Student: A histidine stands out on one helix of this site, among mostly small polar and hydrophobic neighbors. It belongs to our target, an anti-sigma factor antagonist from Actinoplanes.

The target sequence is MRITTRHDDDATRLVLAGDLDMATTAVLDDSVTAVLTTTRPRRLVIDAEGLAFCDSSGIHALMRARDRAQRQGTSFVVANPVGIARRTLEITGLLDVLTTATPPAES

The starting 94-residue minibinder is GKLTLEELLEKLKKEFGEDAEKAGKAFVSVLYENGYVKNDDEAAEMINILLELRGNEDAAIFLKSFKDFEEEDKKIAELVAKNFVKKIKKIKSQ

Predicted complex (target, then binder):
């Protein structure tokens, strides 16, 4: 798992490449922690176009990231899931949850 | 004619293993707890739909994922069950 961080206006985009599973969820958790503690953007976007594989551990890590962002008032969305990772999100019924942007805090 | 809930859960075990049977039981418990099913006949219908939706490979992925969610974060398991029921209602209304 490799993550490239890109910053726009009021958004931070984490570009994923590779597998998100039990062995690699810490890489995502650490990147999300860094974004939410140092950058503190209005929007956090997880770009999943390069996400080759995602299992239940990976889904849980994405849901953790979403929950952490929401608690801080940061809008969260997963963008561009494709292939087998997208299919797993569909089968579990979490595709729409993760690909629908959460509202940011009003302040 | 129709398989009972117990027979369907045994079918999950035979086709996908003991962990799939446990996942099916956990799924049924969440369906009952949230009022999506009122009796074993309704629960059996949900398991039967799961087994026929997109074939056996998708059912195995769903069950493995559901068991992992239920053990790690019950809120996610409840959301997955809610979305499953919502999807079925949408399909039946077409």
């Amino acid at each position: 798992m490799r993550i490239t961080t890109r910053h726009d206006d009021d958004a931070t985009r984490l570009v994923l490449a590779g597998d998100l599973d039990m062995a690699t969820t810490a890489v995502l958790d650490d990147s999300v922690t860094a974004v939410l503690t140092t950058t503190r953007p209005r929007r956090l976007v997880i770009d999943a176009e390069g996400l080759a594989f995602c299992d239940s551990s990976g889904i849980h890590a994405l849901m953790r990231a979403r929950d952490r962002a929401q608690r801080q008032g940061t809008s969260f969305v997963v963008a561009n899931p494709v292939g087998i990772a997208r299919r797993t999100l569909e089968i579990t019924g979490l595709l729409d949850v993760l690909t629908t942007a959460t509202p940011p805090a009003e302040s | 004619g129709k398989l009972t809930l117990e027979e369907l859960l045994e079918k999950l075990k035979k086709e996908f293993g003991e962990d799939a049977e446990k996942a099916g039981k956990a799924f049924v418990s969440v369906l009952y707890e949230n009022g999506y099913v009122k009796n074993d006949d309704e629960a059996a219908e949900m398991i039967n739909i799961l087994l026929e939706l997109r074939g056996n490979e998708d059912a195995a992925i769903f069950l493995k994922s559901f068991k992992d969610f239920e053990e790690e974060d019950k809120k996610i398991a409840e959301l997955v069950a809610k979305n499953f029921v919502k999807k079925i209602k949408k399909i039946k209304s077409q």

Tutor: That histidine is His60. Every structure and binding effect we discuss is a model's prediction, not an experimental finding. Mutations are always in the binder, and the residues they touch are the target's. Each mutant is compared with the template, the best design so far, which changes only when I say so.

Student: Asp73, in a binder loop, rests on His60, and Ile76 touches His60 and Met63. True or false: with Asp73 to Leu and Ile76 to Met, the binder no longer binds as well.

Tutor: True, it is predicted to bind far less well, with no reliable docked structure. Losing a polar partner for the histidine or reshaping the hydrophobic contact could each be responsible.

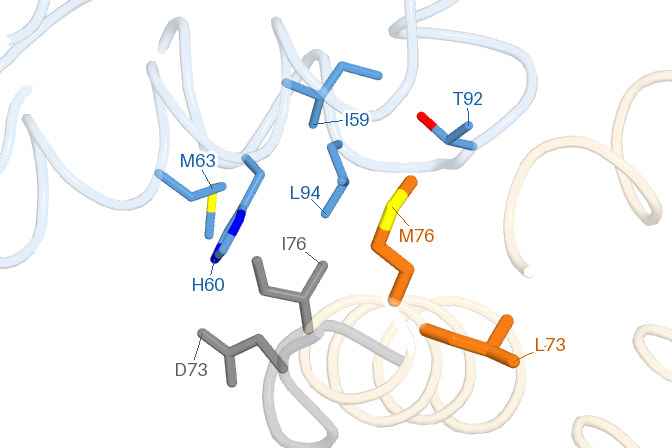
Asp73 to Leu and Ile76 to Met overlaid on the earlier pose near His60 and Met63, with old side chains gray, new ones orange and target residues blue. Throughout, dashed lines are the polar contacts of just the one model drawn; the text goes by what most predictions agree on, which may be fewer bonds.

Student: Glu72 hydrogen-bonds to His60, while binder Ser93 makes no lasting contact. Can you tell me whether Glu72 to Met with Ser93 to Ala improves affinity?

Tutor: Yes, predicted affinity improves, and this becomes the template. Met72 lies against Ser56 and His60, although binder Val80 loses touch with Thr92. Covering the histidine ring may be worth more than an exposed hydrogen bond, but Ala93, still away from the target, could help by favoring its helix.

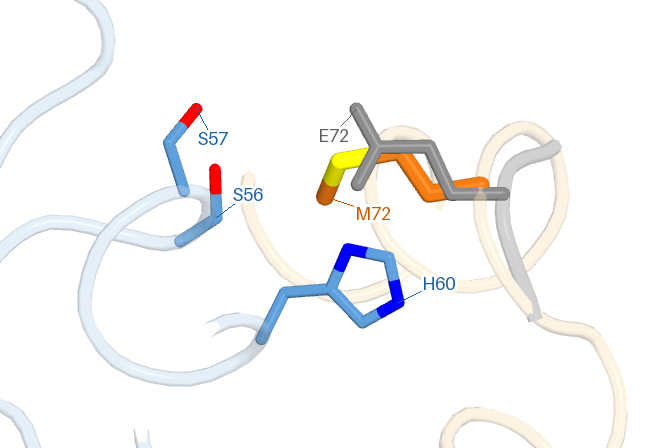
Glu72 to Met beside Ser56, Ser57 and His60.

Student: Phe69 sits against Ser56, Ile59, Thr92 and Leu94, and Leu79 against Leu94 and Val97. Does the mutant with Phe69 to Leu and Leu79 to Tyr lose affinity?

Tutor: Yes, a great deal in the prediction, and no convincing complex emerges. Tyrosine may be too bulky or polar for that hydrophobic patch, though the two mutations cannot be separated here.

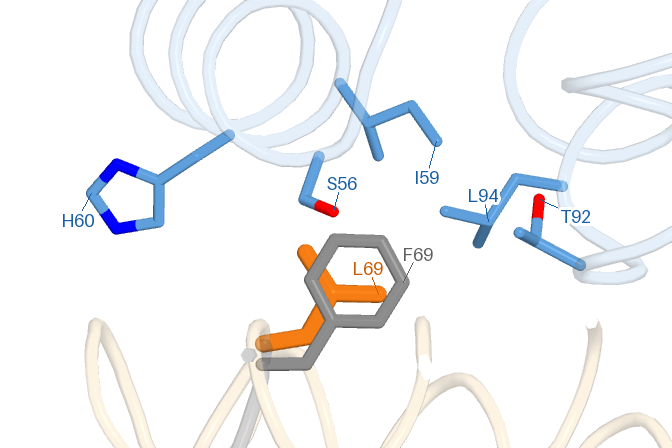
Phe69 to Leu near Ser56, Ile59, His60, Thr92 and Leu94.

Student: Phe69, Met72 and Ile76 together cover the target from Ser56 to Met63. Does combining Phe69 to Tyr, Met72 to Phe and Ile76 to Asp reduce affinity?

Tutor: Yes, it sharply reduces computed affinity, leaving the placement uncertain. Burying a carboxylate against Met63 would be costly, as might burying tyrosine's hydroxyl.

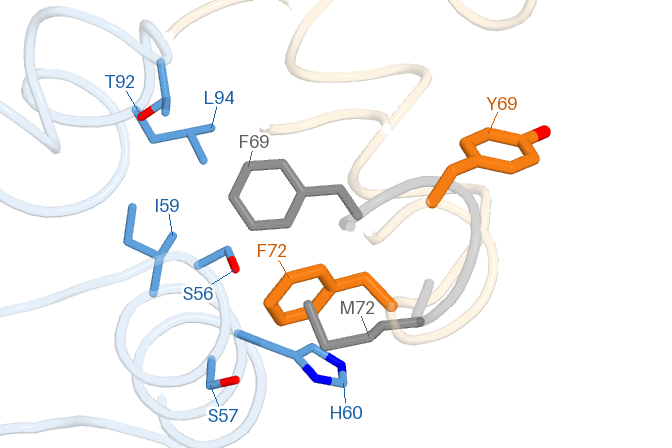
Phe69 to Tyr and Met72 to Phe overlaid on the earlier pose near Ser56, Ile59 and His60.

Student: Asp58 forms a salt bridge with Arg87, Asp68 hydrogen-bonds to Ser56, and Leu79 meets Leu94 and Val97. What happens with Asp58 to Thr, Asp68 to Gln and Leu79 to Phe?

Tutor: Predicted affinity falls steeply, without a trustworthy binding mode. Threonine cannot supply the charge, glutamine changes the reach toward Ser56, and phenylalanine adds bulk. Any of these could matter.

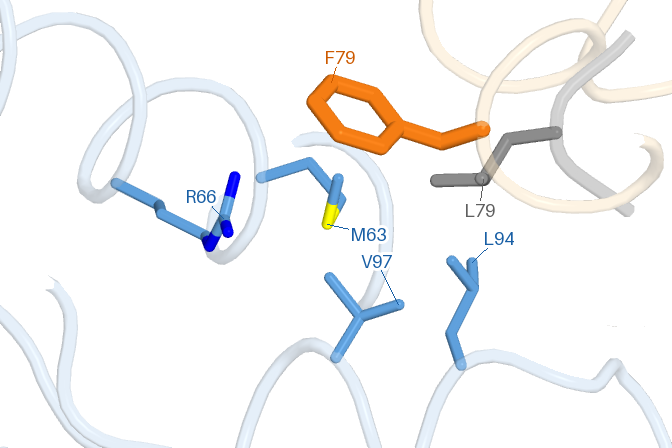
Leu79 to Phe near Met63, Arg66, Leu94 and Val97.

Student: Ile76 covers His60 and Met63, with Leu79 nearby on Leu94 and Val97. Predict the consequence of Ile76 to Lys and Leu79 to Trp for target engagement.

Tutor: Probably much weaker engagement, and the model cannot place the binder with confidence. A charge and a large double ring plausibly suit this surface less than two compact hydrocarbon side chains.

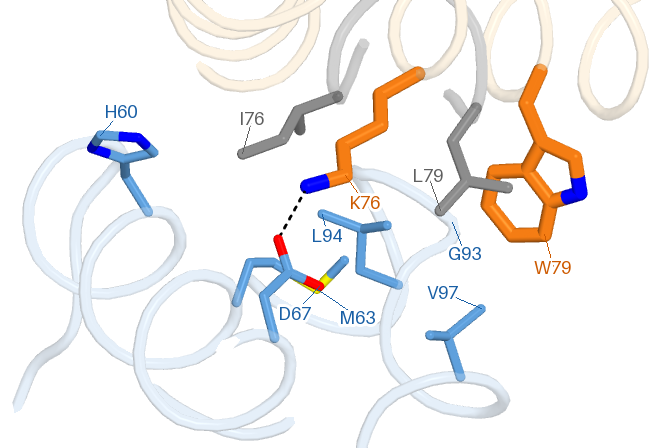
Ile76 to Lys and Leu79 to Trp near His60, Met63, Leu94 and Val97.

Student: Ser29 has no stable contact, Ile61 touches Ile91, and Ser65 grazes Ser56 and Thr92. True or false: with Ser29 to Lys, Ile61 to Thr and Ser65 to Leu, the binder binds less well.

Tutor: False, it is predicted to bind about as well, so the template stays. Leu65 settles against Ser56, Thr88 and Thr92, Thr61 still meets Ile91, and Lys29 stays clear. Binder Met72 also reaches Ser57, and Asp73 hydrogen-bonds to His60. Perhaps better filling at 65 offsets a more polar residue at 61.

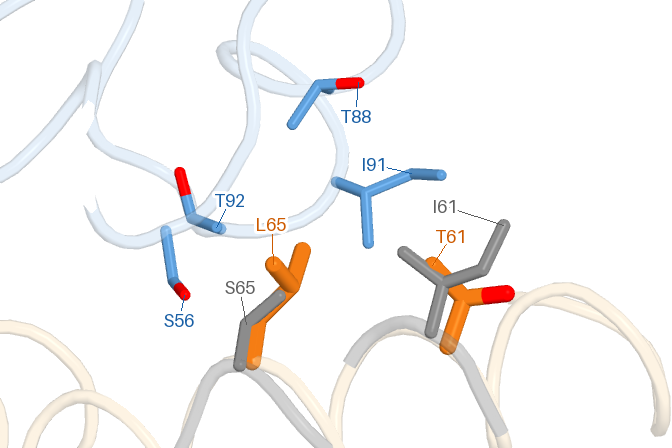
Ser65 to Leu and Ile61 to Thr near Ser56, Thr88, Ile91 and Thr92.

Student: Ile49 makes no persistent contact, and Arg54 leans on Ile91. Can you tell me whether Ile49 to Ala with Arg54 to Leu improves affinity?

Tutor: Yes, modelled affinity improves, and both mutations enter the template. Ala49 remains off the interface, Leu54 only brushes Ile91, and binder Met72 picks up Ser57. These contacts do not really explain the gain.

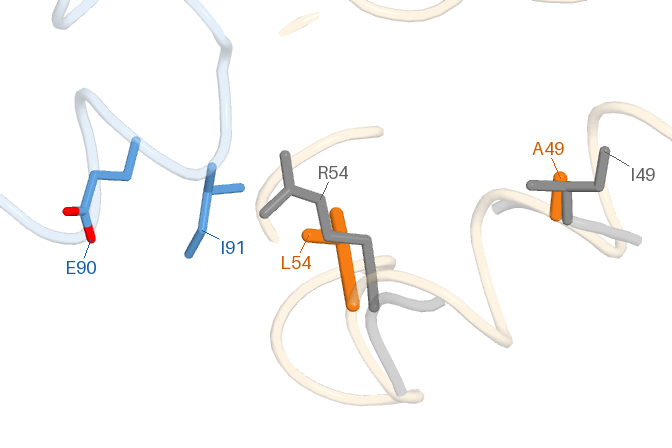
Arg54 to Leu and Ile49 to Ala, with Glu90 and Ile91.

Student: Asp68 hydrogen-bonds to Ser56 and nestles against it, while Val80 touches Leu94. Does the mutant with Asp68 to Asn and Val80 to Ala lose affinity?

Tutor: Yes, the predicted loss is large. Asn68 keeps the hydrogen bond but sits less snugly, and Ala80 hardly reaches Thr92 or Leu94, though binder Phe62 gains Thr92. Alanine may leave a gap, and a neutral amide may be a poorer partner for the serine.

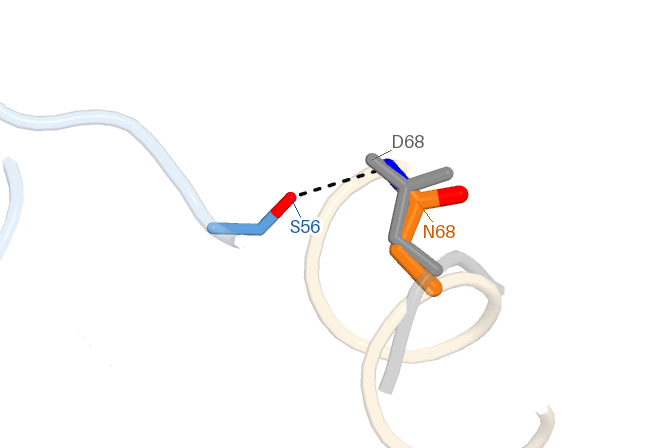
Asp68 to Asn beside Ser56.

Student: Asp58 pairs with Arg87 and touches Ile91, and Asp73 rests on His60. Does Asp58 to Ser with Asp73 to Phe reduce affinity?

Tutor: Yes, heavily by the prediction, which finds no dependable arrangement. Both mutations remove a carboxylate, from beside an arginine and a histidine, so lost polar complementarity is a reasonable guess.

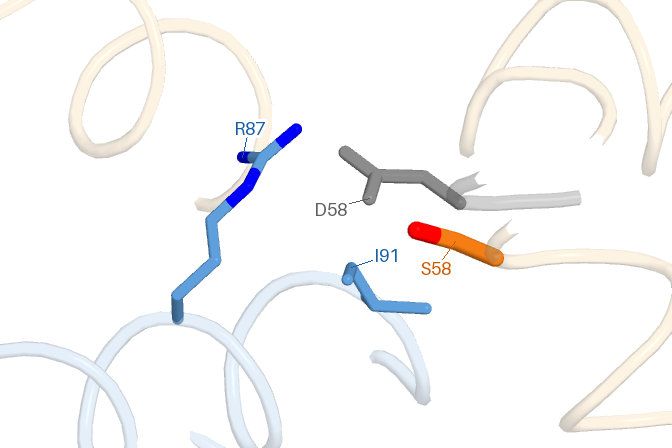
Asp58 to Ser overlaid on the earlier pose near Arg87 and Ile91.

Student: Phe62 shares Ile91 with Asp58, the partner of Arg87. What happens to affinity with Asp58 to Glu and Phe62 to Ile?

Tutor: Computed affinity falls. Both new residues touch Ile91, but Glu58 makes no salt bridge, and binder Glu57 pairs with Arg87 instead. Binder Phe69 also loses Thr92, while Asn83 moves against Gly93. Keeping the charge evidently need not keep the geometry, and the missing aromatic ring may cost something too.

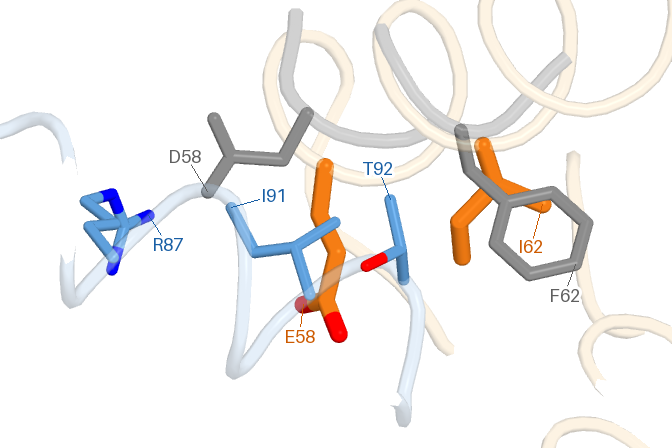
Asp58 to Glu and Phe62 to Ile near Arg87, Ile91 and Thr92.

Student: Ser65 skims Ser56 and Thr92, Phe69 spans Ser56, Ile59, Thr92 and Leu94, and Val80 touches Leu94. Predict the consequence of Ser65 to Leu, Phe69 to Leu and Val80 to Ile.

Tutor: Probably stronger engagement, and this is the new template. Leu65 covers Ser56, Thr88 and Thr92, Leu69 meets Ser56, Ile59 and His60, and Ile80 reaches Thr92 and Leu94. Binder Phe62 gains Thr92, while Asn83 loses its hydrogen bond to the Gly93 backbone. The two enlarged side chains seem to cover what the phenylalanine vacates. Leu65 and Leu69 each appeared earlier without a predicted gain, so their company apparently matters.

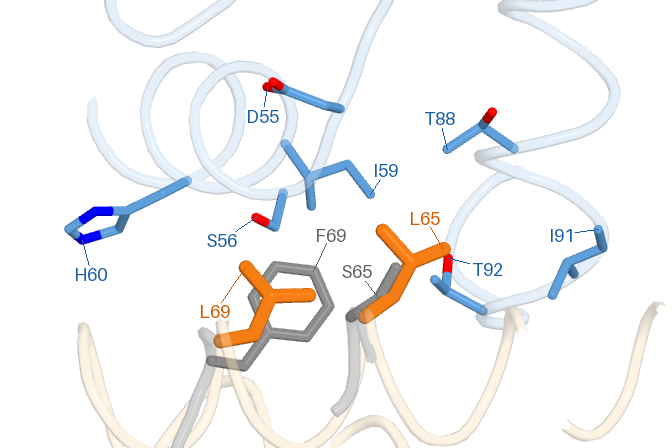
Ser65 to Leu and Phe69 to Leu near Ser56, Ile59, His60, Thr88 and Thr92.

Student: Ile76 still contacts His60 and Met63, and Leu79 contacts Leu94 and Val97. True or false: with Ile76 to Val and Leu79 to Trp, the binder binds less well.

Tutor: True, far less well in the model. Val76 keeps only Met63, Trp79 keeps only Val97, and binder Ile80 loses Thr92. A new hydrogen bond from binder Asp73 to His60 does not compensate. Valine may be too short, and tryptophan too broad to sit beside Leu94.

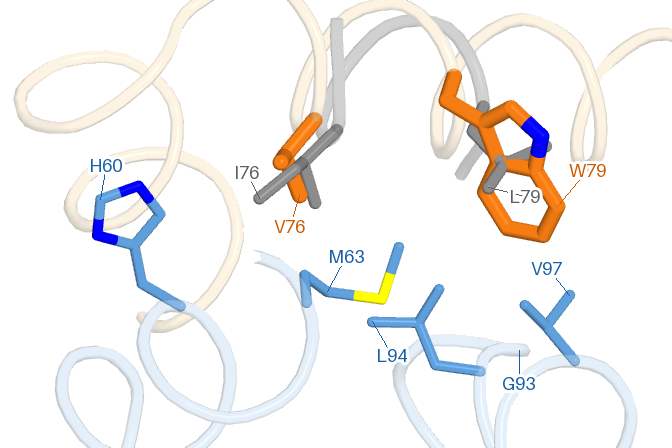
Ile76 to Val and Leu79 to Trp near His60, Met63, Leu94 and Val97.

Student: Met72 lies over Ser56, Ser57 and His60, and Ile76 over His60 and Met63. Can you tell me whether Met72 to Thr with Ile76 to Leu improves affinity?

Tutor: No, predicted affinity drops. Leu76 keeps both partners, but Thr72 scarcely reaches His60. In the binder, Leu69 loses His60 and Leu79 loses Leu94, although Asp73 again hydrogen-bonds to the histidine. Threonine is probably too short, and leucine's different branching may unsettle its neighbors.

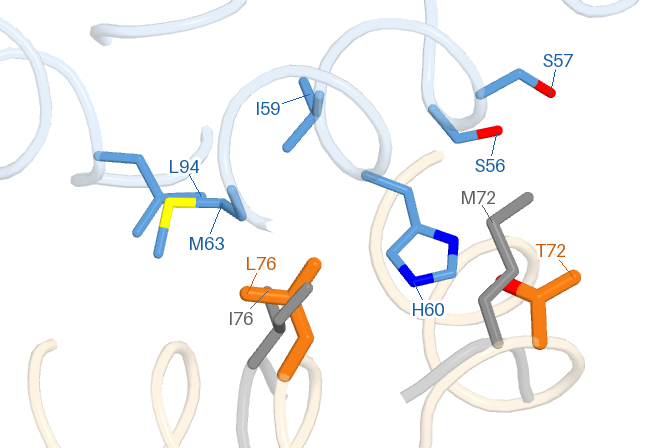
Met72 to Thr and Ile76 to Leu near Ser56, Ser57, His60 and Met63.

Student: Met72 has those same three partners, and Ile80 touches Thr92 and Leu94. Does the mutant with Met72 to Phe and Ile80 to Met lose affinity?

Tutor: No, predicted affinity is about preserved, and the template stands. Both replacements keep the same partners, and binder Asn83 regains its hydrogen bond to the Gly93 backbone. These positions seem to accept more than one sizable hydrophobic shape.

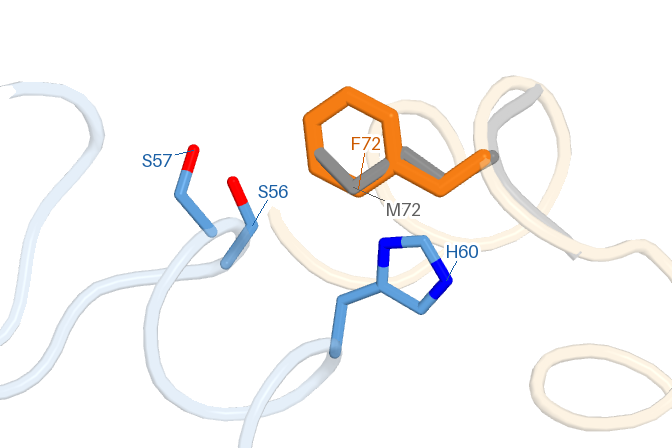
Met72 to Phe beside Ser56, Ser57 and His60.

Student: Leu54 just brushes Ile91, while Leu69 sits on Ser56, Ile59 and His60. Does Leu54 to Trp with Leu69 to Asn reduce affinity?

Tutor: Yes, it greatly reduces modelled affinity, and the binder shifts. Trp54 lies against Ile91, but Asn69 holds no consistent contact. Despite a few new contacts, binder Phe62 and Leu65 lose Thr92, and Asp68 loses its hydrogen bond to Ser56. A polar amide probably cannot anchor the hydrophobic center, though tryptophan may also drive the shift.

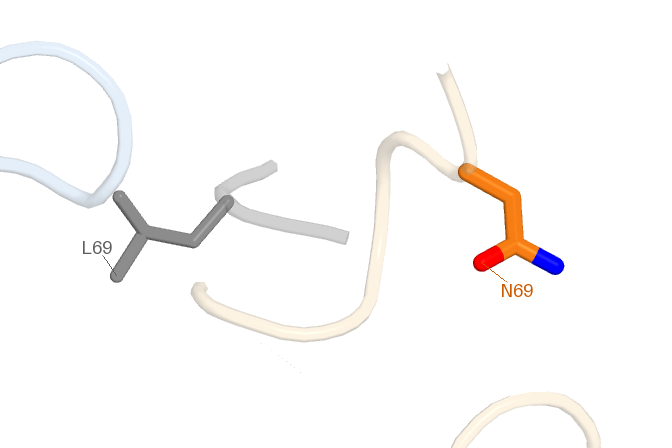
Leu69 to Asn, with the old binder overlaid on the mutant's pose and no target residue drawn.

Student: Leu69 and Asp73 both touch His60, and Leu79 rests on Leu94 and Val97. What happens with Leu69 to Phe, Asp73 to Glu and Leu79 to Ile?

Tutor: Predicted affinity falls a long way. Phe69 and Glu73 keep their predecessors' partners, but Ile79 loses Val97 and only grazes Met63 and Leu94. That suggests leucine's shape matters at 79, although the other two mutations may contribute.

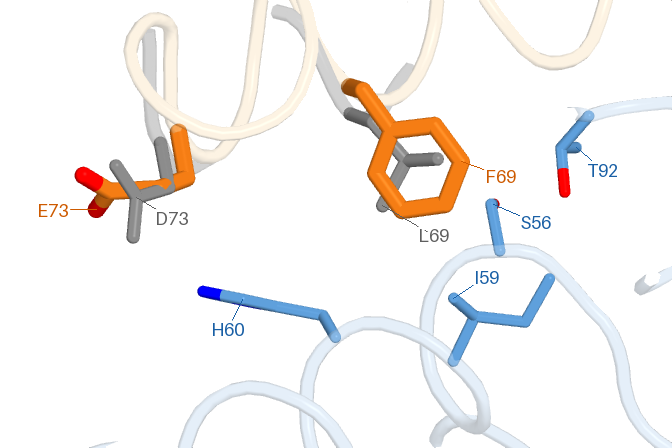
Leu69 to Phe and Asp73 to Glu near Ser56, Ile59, His60 and Thr92.

Student: Which design comes out best overall?

Tutor: The current template, predicted to bind far better than the start, with a confidently modelled interface. It carries Ile49 to Ala, Arg54 to Leu, Ser65 to Leu, Phe69 to Leu, Glu72 to Met, Val80 to Ile and Ser93 to Ala.

Its sequence is GKLTLEELLEKLKKEFGEDAEKAGKAFVSVLYENGYVKNDDEAAEMINALLELLGNEDAAIFLKLFKDLEEMDKKIAELIAKNFVKKIKKIKAQ

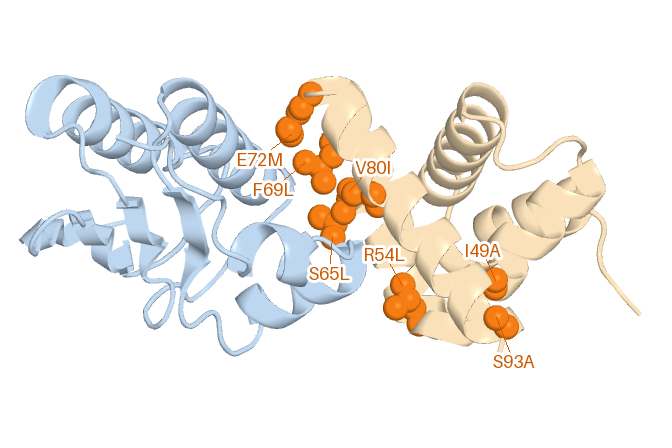
The final complex, with the target pale blue, the binder pale orange and side chains that differ from the start as orange spheres.

Student: What does this target want from a binder?

Tutor: The predictions favor a closely fitted hydrophobic face on two binder helices. Ile61 and Phe62 cover Ile91, Leu65 fills the space by Ser56, Thr88 and Thr92, and Leu69 sits on Ile59. Position 72 suits a long nonpolar side chain over His60, either Met or, alongside Met80, Phe. Ile76 covers His60 and Met63, Leu79 meets Leu94 and Val97, and Ile80 reaches Thr92 and Leu94. Around this face, the predictions favor keeping three binder aspartates: Asp58 for Arg87, Asp68 for Ser56 and Asp73 beside His60.

They argue against polar or charged residues at binder positions 69 and 76, short ones at 72 and 80, and aromatics at 79. Even conservative swaps at 58, 68, 73, 76 and 79 appear only in mutants predicted to be weaker. Since every mutant combines mutations, each single-position preference remains an inference.